Interviewer: Which surface does this minibinder cover on FlgB, the flagellar basal body rod protein from Acidimicrobiales?

The target sequence: MRGTSVTSGIIGILQFAIDGVTAQQNAQANNIANLSTPGYTANEVSFQSSLQDALDSPGPGTARITNAPSVAPPATNGNNVQIADELVAAQKDTLQYETISESLNAQFRLVQGATGGSFQ

The starting binder: MDELIEEFREILIKKMKRVDDDEEEVEEAATKALEGIEESGPSEEQQALVLVQAAQAVADAYVERLQNQ

Modelled complex:
Amino acid sequence: MRGTSVTSGIIGILQFAIDGVTAQQNAQANNIANLSTPGYTANEVSFQSSLQDALDSPGPGTARITNAPSVAPPATNGNNVQIADELVAAQKDTLQYETISESLNAQFRLVQGATGGSFQ
Amino acid sequence: MDELIEEFREILIKKMKRVDDDEEEVEEAATKALEGIEESGPSEEQQALVLVQAAQAVADAYVERLQNQ
């Protein structure tokens, strides 16, 4: 998808991370749906190194969610989906999504309290 | 920011308890995962990056524990 500026503070960074994990989950679903498709090359999505690079750079940085072809060795039919790796990644993404989402909700509660509003 | 850190600590402890019954070890691991926030300095953006990295570390630990059942 498109890049996102990381100068939006804590909420913007957490939202970008959620978008990144969601994109990873979509790629994993597509890879698993094609685990038997001849010639299929798995997609790998990443976002954390781009986020780190953007925050380490002086001045305004832009983090990007990147999609690249997997370099895993293909089977004889040309398909390189590694189903065990995809399932492991899906488990990690599920927990990471939950953790970041809960952290974003906590940040919203703190911001609303600071502005004098409160949501129960 | 201290309130956000405490909320995040509770979230990490909750997730780690899914795979580790030792409450003292879980609390110590959650505290260690968040030490980077205090050491990263005053930038809210860098602190948010540490939170994202801590979430990844918890996910890695969770999967590692499942694989070693």

Designer: A largely helical surface, where nonpolar side chains lie beside polar and charged ones. The binder's first and third helices rest against it. Every structure and outcome here is predicted, not measured.

Interviewer: The first mutant changes the binder's third helix: alanine 48 to glycine, leucine 49 to isoleucine, leucine 51 to phenylalanine and valine 63 to alanine. What do the originals touch?

Designer: Ala48 meets target Ile10 and Ile13, Leu49 target Leu51, Gln52 and Leu55, and Val63 target Gln91 and Lys92. The binder's Leu51 has no consistent partner.

Together, the swaps are predicted to strengthen binding, and all carry forward. Phe51 reaches target Leu14, Thr99 and Ser103, and Ile49 trades target Gln52 for Ile13, while Gly48 and Ala63 make less contact. The ring may fill space that leucine cannot, though no swap is isolated.

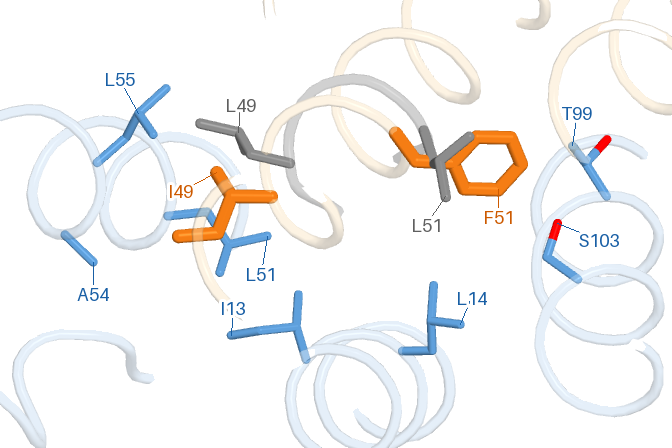
Leucine 49 to isoleucine and leucine 51 to phenylalanine, old side chains gray and new orange, with target residues including Ile13, Leu14 and Thr99 in blue. Throughout, dashed lines are the polar contacts of just the one model drawn; the description keeps to bonds found in a majority of the models.

Interviewer: What about phenylalanine 8 to serine with glutamine 56 to proline?

Designer: Phe8, on the first helix, lies against target Ile10 and Ser103, while Gln56, on the third, hydrogen-bonds to target Gln48 and Gln96. The pair is predicted to destabilize the complex severely, leaving no reliable placement. Losing the ring, disrupting a helix with proline, or both could be responsible.

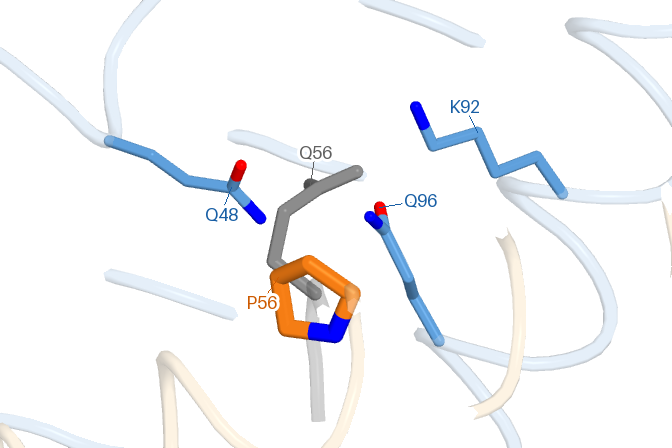
Glutamine 56 to proline, beside target Gln48, Lys92 and Gln96.

Interviewer: And isoleucine 11 to alanine with glutamate 44 to asparagine?

Designer: The first helix's Ile11 covers target Thr99, Glu102 and Ser103, and the third's Glu44 meets target Gly9 and Ile10. This mutant is predicted to weaken binding greatly. No convincing arrangement emerges. Alanine may leave a hollow, but the asparagine could contribute too.

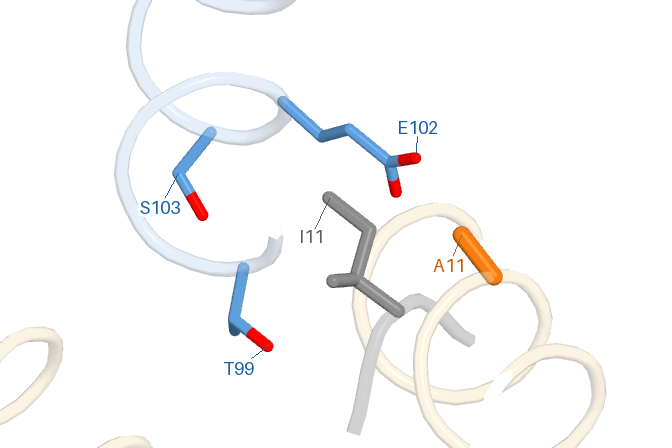
Isoleucine 11 to alanine, with target Thr99, Glu102 and Ser103.

Interviewer: What does phenylalanine 51 to asparagine do alone?

Designer: It removes the ring from target Leu14, Thr99 and Ser103, and is predicted to weaken binding sharply. The binder has no clear position, probably because a small polar amide cannot replace that broad nonpolar surface.

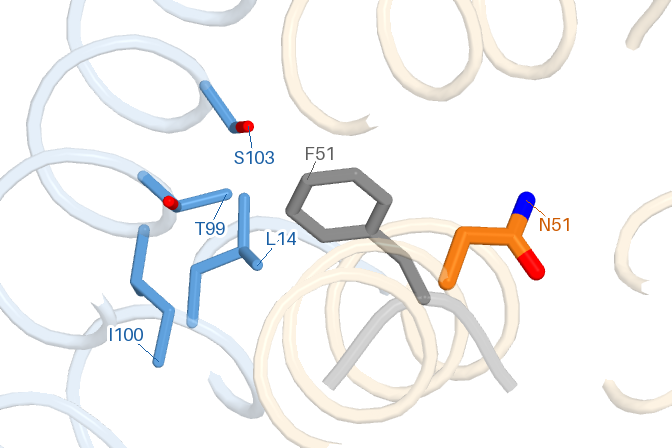
Phenylalanine 51 to asparagine, overlaid on the earlier pose near target Leu14, Thr99 and Ser103.

Interviewer: How about phenylalanine 8 to glycine with alanine 63 to serine?

Designer: Phe8 touches target Ile10 and Ser103, and Ala63 target Lys92. These swaps are predicted to destabilize the complex greatly, and its geometry becomes uncertain. Glycine removes packing and favors helices poorly, a plausible cause, although serine's part is unknown.

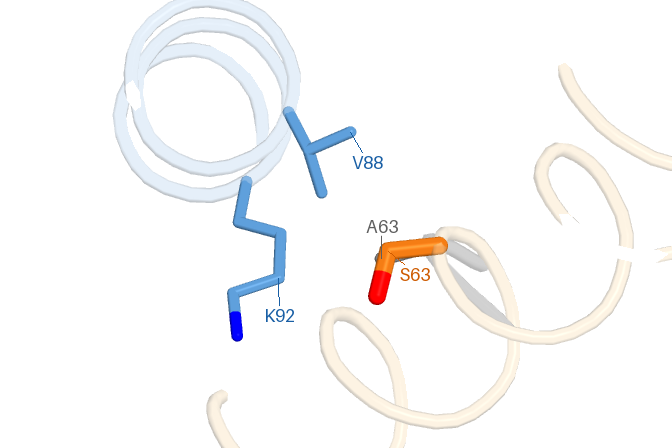
Alanine 63 to serine, near target Val88 and Lys92.

Interviewer: And lysine 15 to alanine, on the first helix?

Designer: Lys15 lies along target Leu95 and Thr99 and forms salt bridges with target Glu98 and Glu102. Predicted binding is about unchanged, so lysine stays. Alanine loses both bridges and only grazes the surface. Perhaps the bridges barely repay the cost of shedding water from their charges.

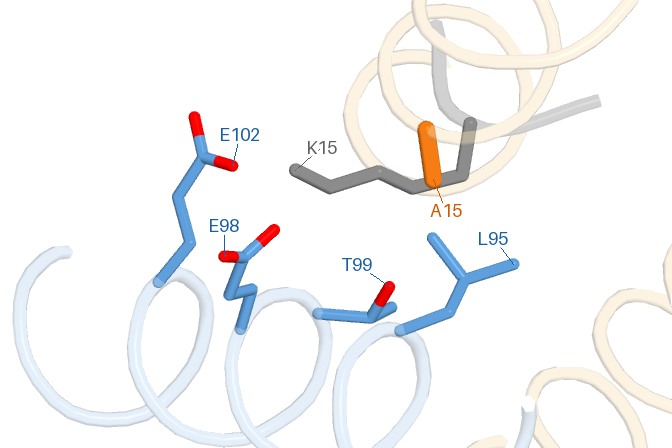
Lysine 15 to alanine, with target Leu95, Glu98, Thr99 and Glu102.

Interviewer: What about methionine 1 to serine?

Designer: Met1, at the binder's tip, has no lasting target contact. The swap is predicted to stabilize the complex and joins the best design so far. Serine has no partner either, so contacts don't explain the gain.

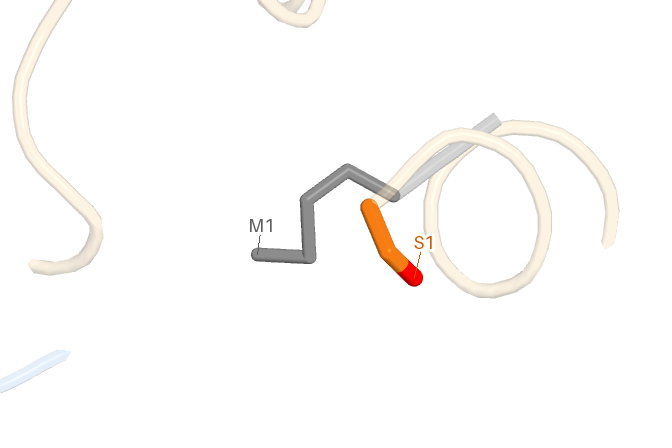
Methionine 1 to serine, with no target residue close enough to show.

Interviewer: Next, phenylalanine 51 to tyrosine with valine 58 to isoleucine?

Designer: Phe51 now rests on target Thr99 and Ser103, and Val58, along the same helix, skims target Leu95. The mutant is predicted to weaken binding greatly. Tyr51 meets target Ile10 instead, while Ile58 remains marginal. The ring's usual site may not accommodate a hydroxyl, though the isoleucine cannot be cleared.

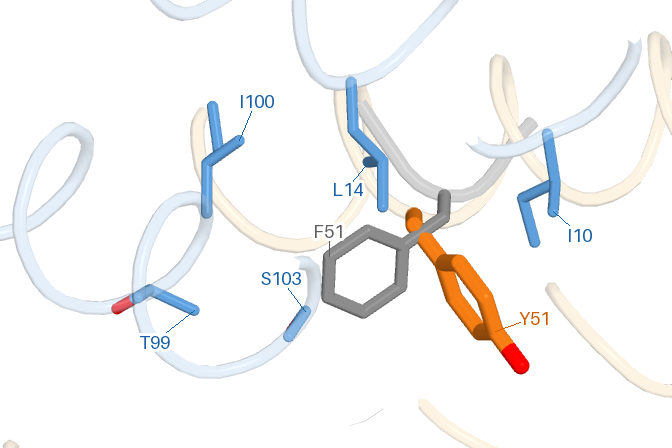
Phenylalanine 51 to tyrosine, among target Ile10, Leu14, Thr99 and Ser103.

Interviewer: And glutamine 56 to asparagine with alanine 57 to serine?

Designer: Gln56 hydrogen-bonds to target Gln48 and Gln96, while Ala57 has no regular partner. The pair is predicted to strengthen binding, and both are kept. Asn56 still touches target Gln48 without those bonds, and Ser57 adds no contact. The shorter amide might fit more easily, but the contacts offer no clear reason.

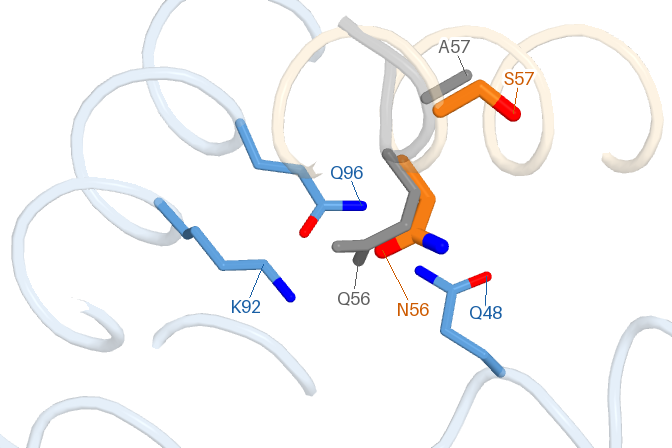
Glutamine 56 to asparagine and alanine 57 to serine, near target Gln48, Lys92 and Gln96.

Interviewer: What happens with phenylalanine 8 to methionine and lysine 14 to glutamate?

Designer: Phe8 contacts target Ile10 and Ser103, and Lys14, on the same helix, pairs with target Glu102. Predicted stability holds level, and neither is adopted. Met8 retains target Ile10, Glu14 sits near the like-charged target Glu102, and Phe51 regains target Leu14. Methionine may be large and nonpolar enough to substitute, or opposing effects may cancel.

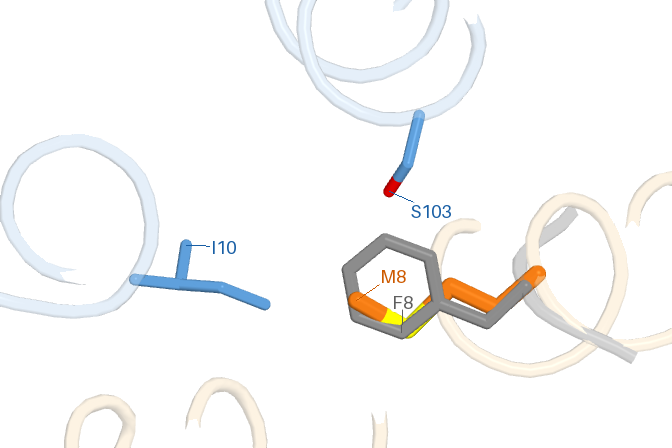
Phenylalanine 8 to methionine, beside target Ile10 and Ser103.

Interviewer: How about aspartate 2 to asparagine with glutamine 67 to arginine?

Designer: Asp2 begins the first helix without a consistent target contact, and Gln67, late in the third, touches target Val88. The swaps are predicted to stabilize the complex, and both carry forward. Asn2 remains unengaged, Arg67 keeps target Val88, and Glu44 picks up target Ile10. A less negative binder may suit nearby acidic target residues, but neither swap can claim the credit.

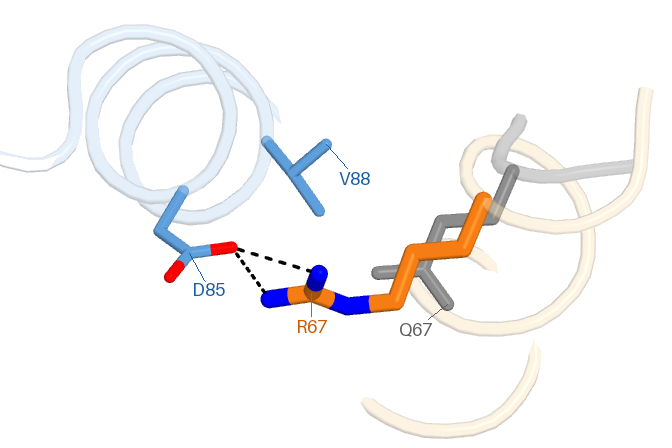
Glutamine 67 to arginine, near target Asp85 and Val88.

Interviewer: And leucine 12 to valine?

Designer: Leu12, on the first helix, only brushes target Thr99. The swap is predicted to weaken binding. Val12 loses that touch, Leu4 leaves target Gln107 and Leu110, and Glu44 leaves target Gly9, although Phe51 gains target Leu14. Leucine may support the helix's position from within the binder.

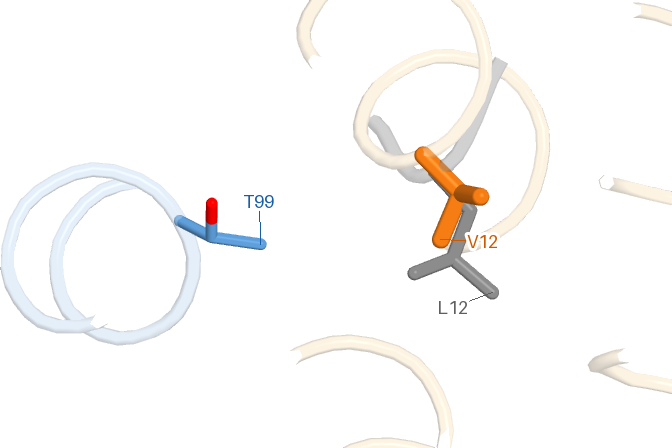
Leucine 12 to valine, with target Thr99.

Interviewer: What about phenylalanine 51 to lysine with alanine 59 to serine?

Designer: Phe51 sits against target Thr99 and Ser103, and Ala59, two turns along, against target Lys92. This is predicted to destabilize the complex severely. No dependable placement remains. Burying a charge where the ring sits is a likely cost, with serine's share unresolved.

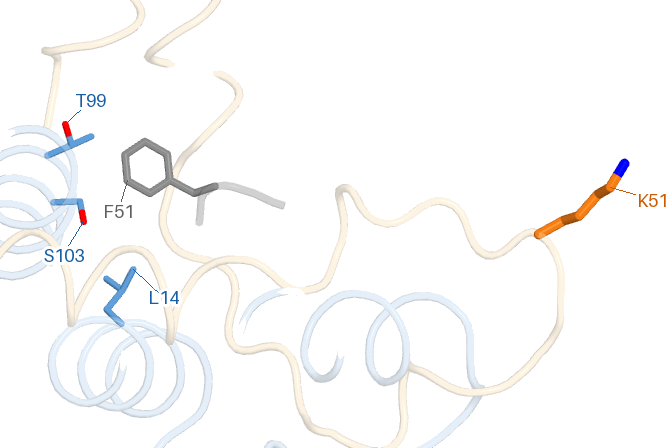
Phenylalanine 51 to lysine, overlaid on the earlier pose beside target Leu14, Thr99 and Ser103.

Interviewer: And leucine 4 to aspartate?

Designer: Leu4, early in the first helix, leans on target Gln107 and Leu110. The change is predicted to weaken binding. Asp4 hydrogen-bonds to target Gln107, but both it and binder Glu3 lose target Leu110. That bond and new packing by binder Gln47 and Phe51 apparently cannot replace the nonpolar cover.

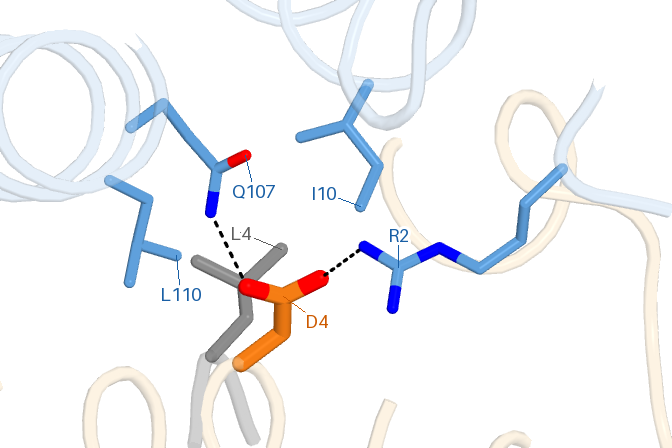
Leucine 4 to aspartate, near target Ile10, Gln107 and Leu110.

Interviewer: How does lysine 15 to glutamine fare with arginine 67 to isoleucine?

Designer: Lys15 bridges to target Glu98 and Glu102, and Arg67 touches target Val88. The pair is predicted to destabilize the complex. Gln15 keeps target Leu95 and Thr99 without the bridges, Ile67 keeps target Val88, and Asn56 loses a hydrogen bond to target Lys92. Since alanine is tolerated at 15, losing arginine, or both positive charges together, may matter more.

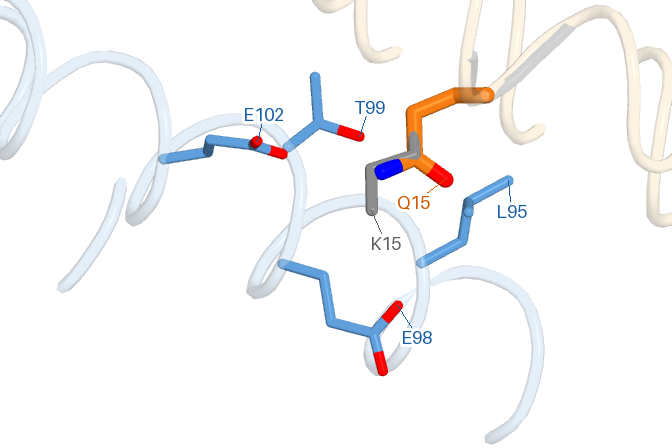
Lysine 15 to glutamine, with target Leu95, Glu98, Thr99 and Glu102.

Interviewer: And lysine 15 to alanine again, on the best design so far?

Designer: Lys15 has the same packing and salt bridges as before. Predicted binding stays much the same, and lysine is retained. Ala15 makes only glancing contact, while Lys14 settles against target Glu102, possibly compensating.

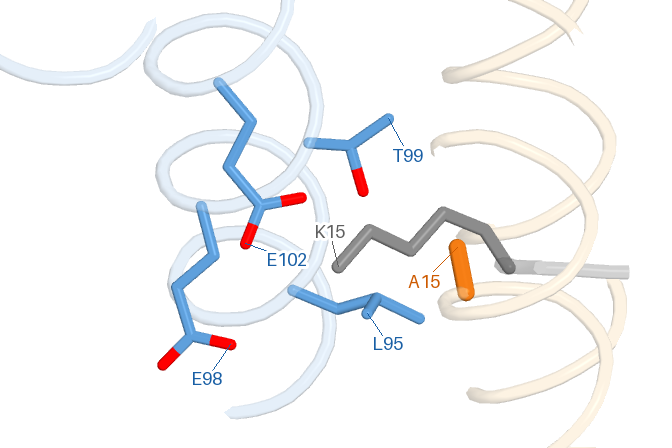
Lysine 15 to alanine, beside target Leu95, Glu98, Thr99 and Glu102.

Interviewer: Which design comes out best overall?

Designer: The one combining Ser1, Asn2, Gly48, Ile49, Phe51, Asn56, Ser57, Ala63 and Arg67. Together, these swaps are predicted to strengthen binding greatly over the start, with a confidently modelled interface.

Its sequence: SNELIEEFREILIKKMKRVDDDEEEVEEAATKALEGIEESGPSEEQQGIVFVQAANSVADAYAERLRNQ

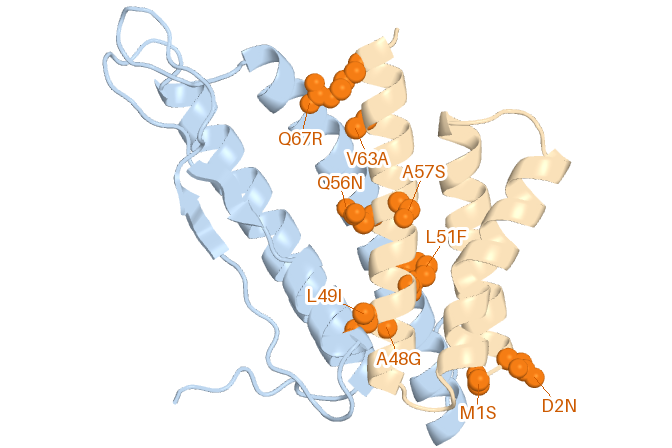
The final complex, target pale blue and binder pale orange, with side chains that differ from the start as orange spheres.

Interviewer: So what does this target want from a binder?

Designer: The predictions favor nonpolar packing from both helices. Single swaps support Phe51 against target Thr99 and Ser103, Leu4 against target Leu110, and Leu12 as a likely brace. Combined swaps suggest, less firmly, a large nonpolar residue at 8, isoleucine at 11 and 49, a short amide at 56 and arginine at 67.

Binder Glu7, Arg18 and Asp60 complement target Arg109, Glu98 and Lys92, respectively, though Lys15 shows that salt bridges can be dispensable. The predictions disfavor polar or charged replacements at 51, aspartate at 4, valine at 12, and probably tiny side chains at 8 or 11 and proline at 56.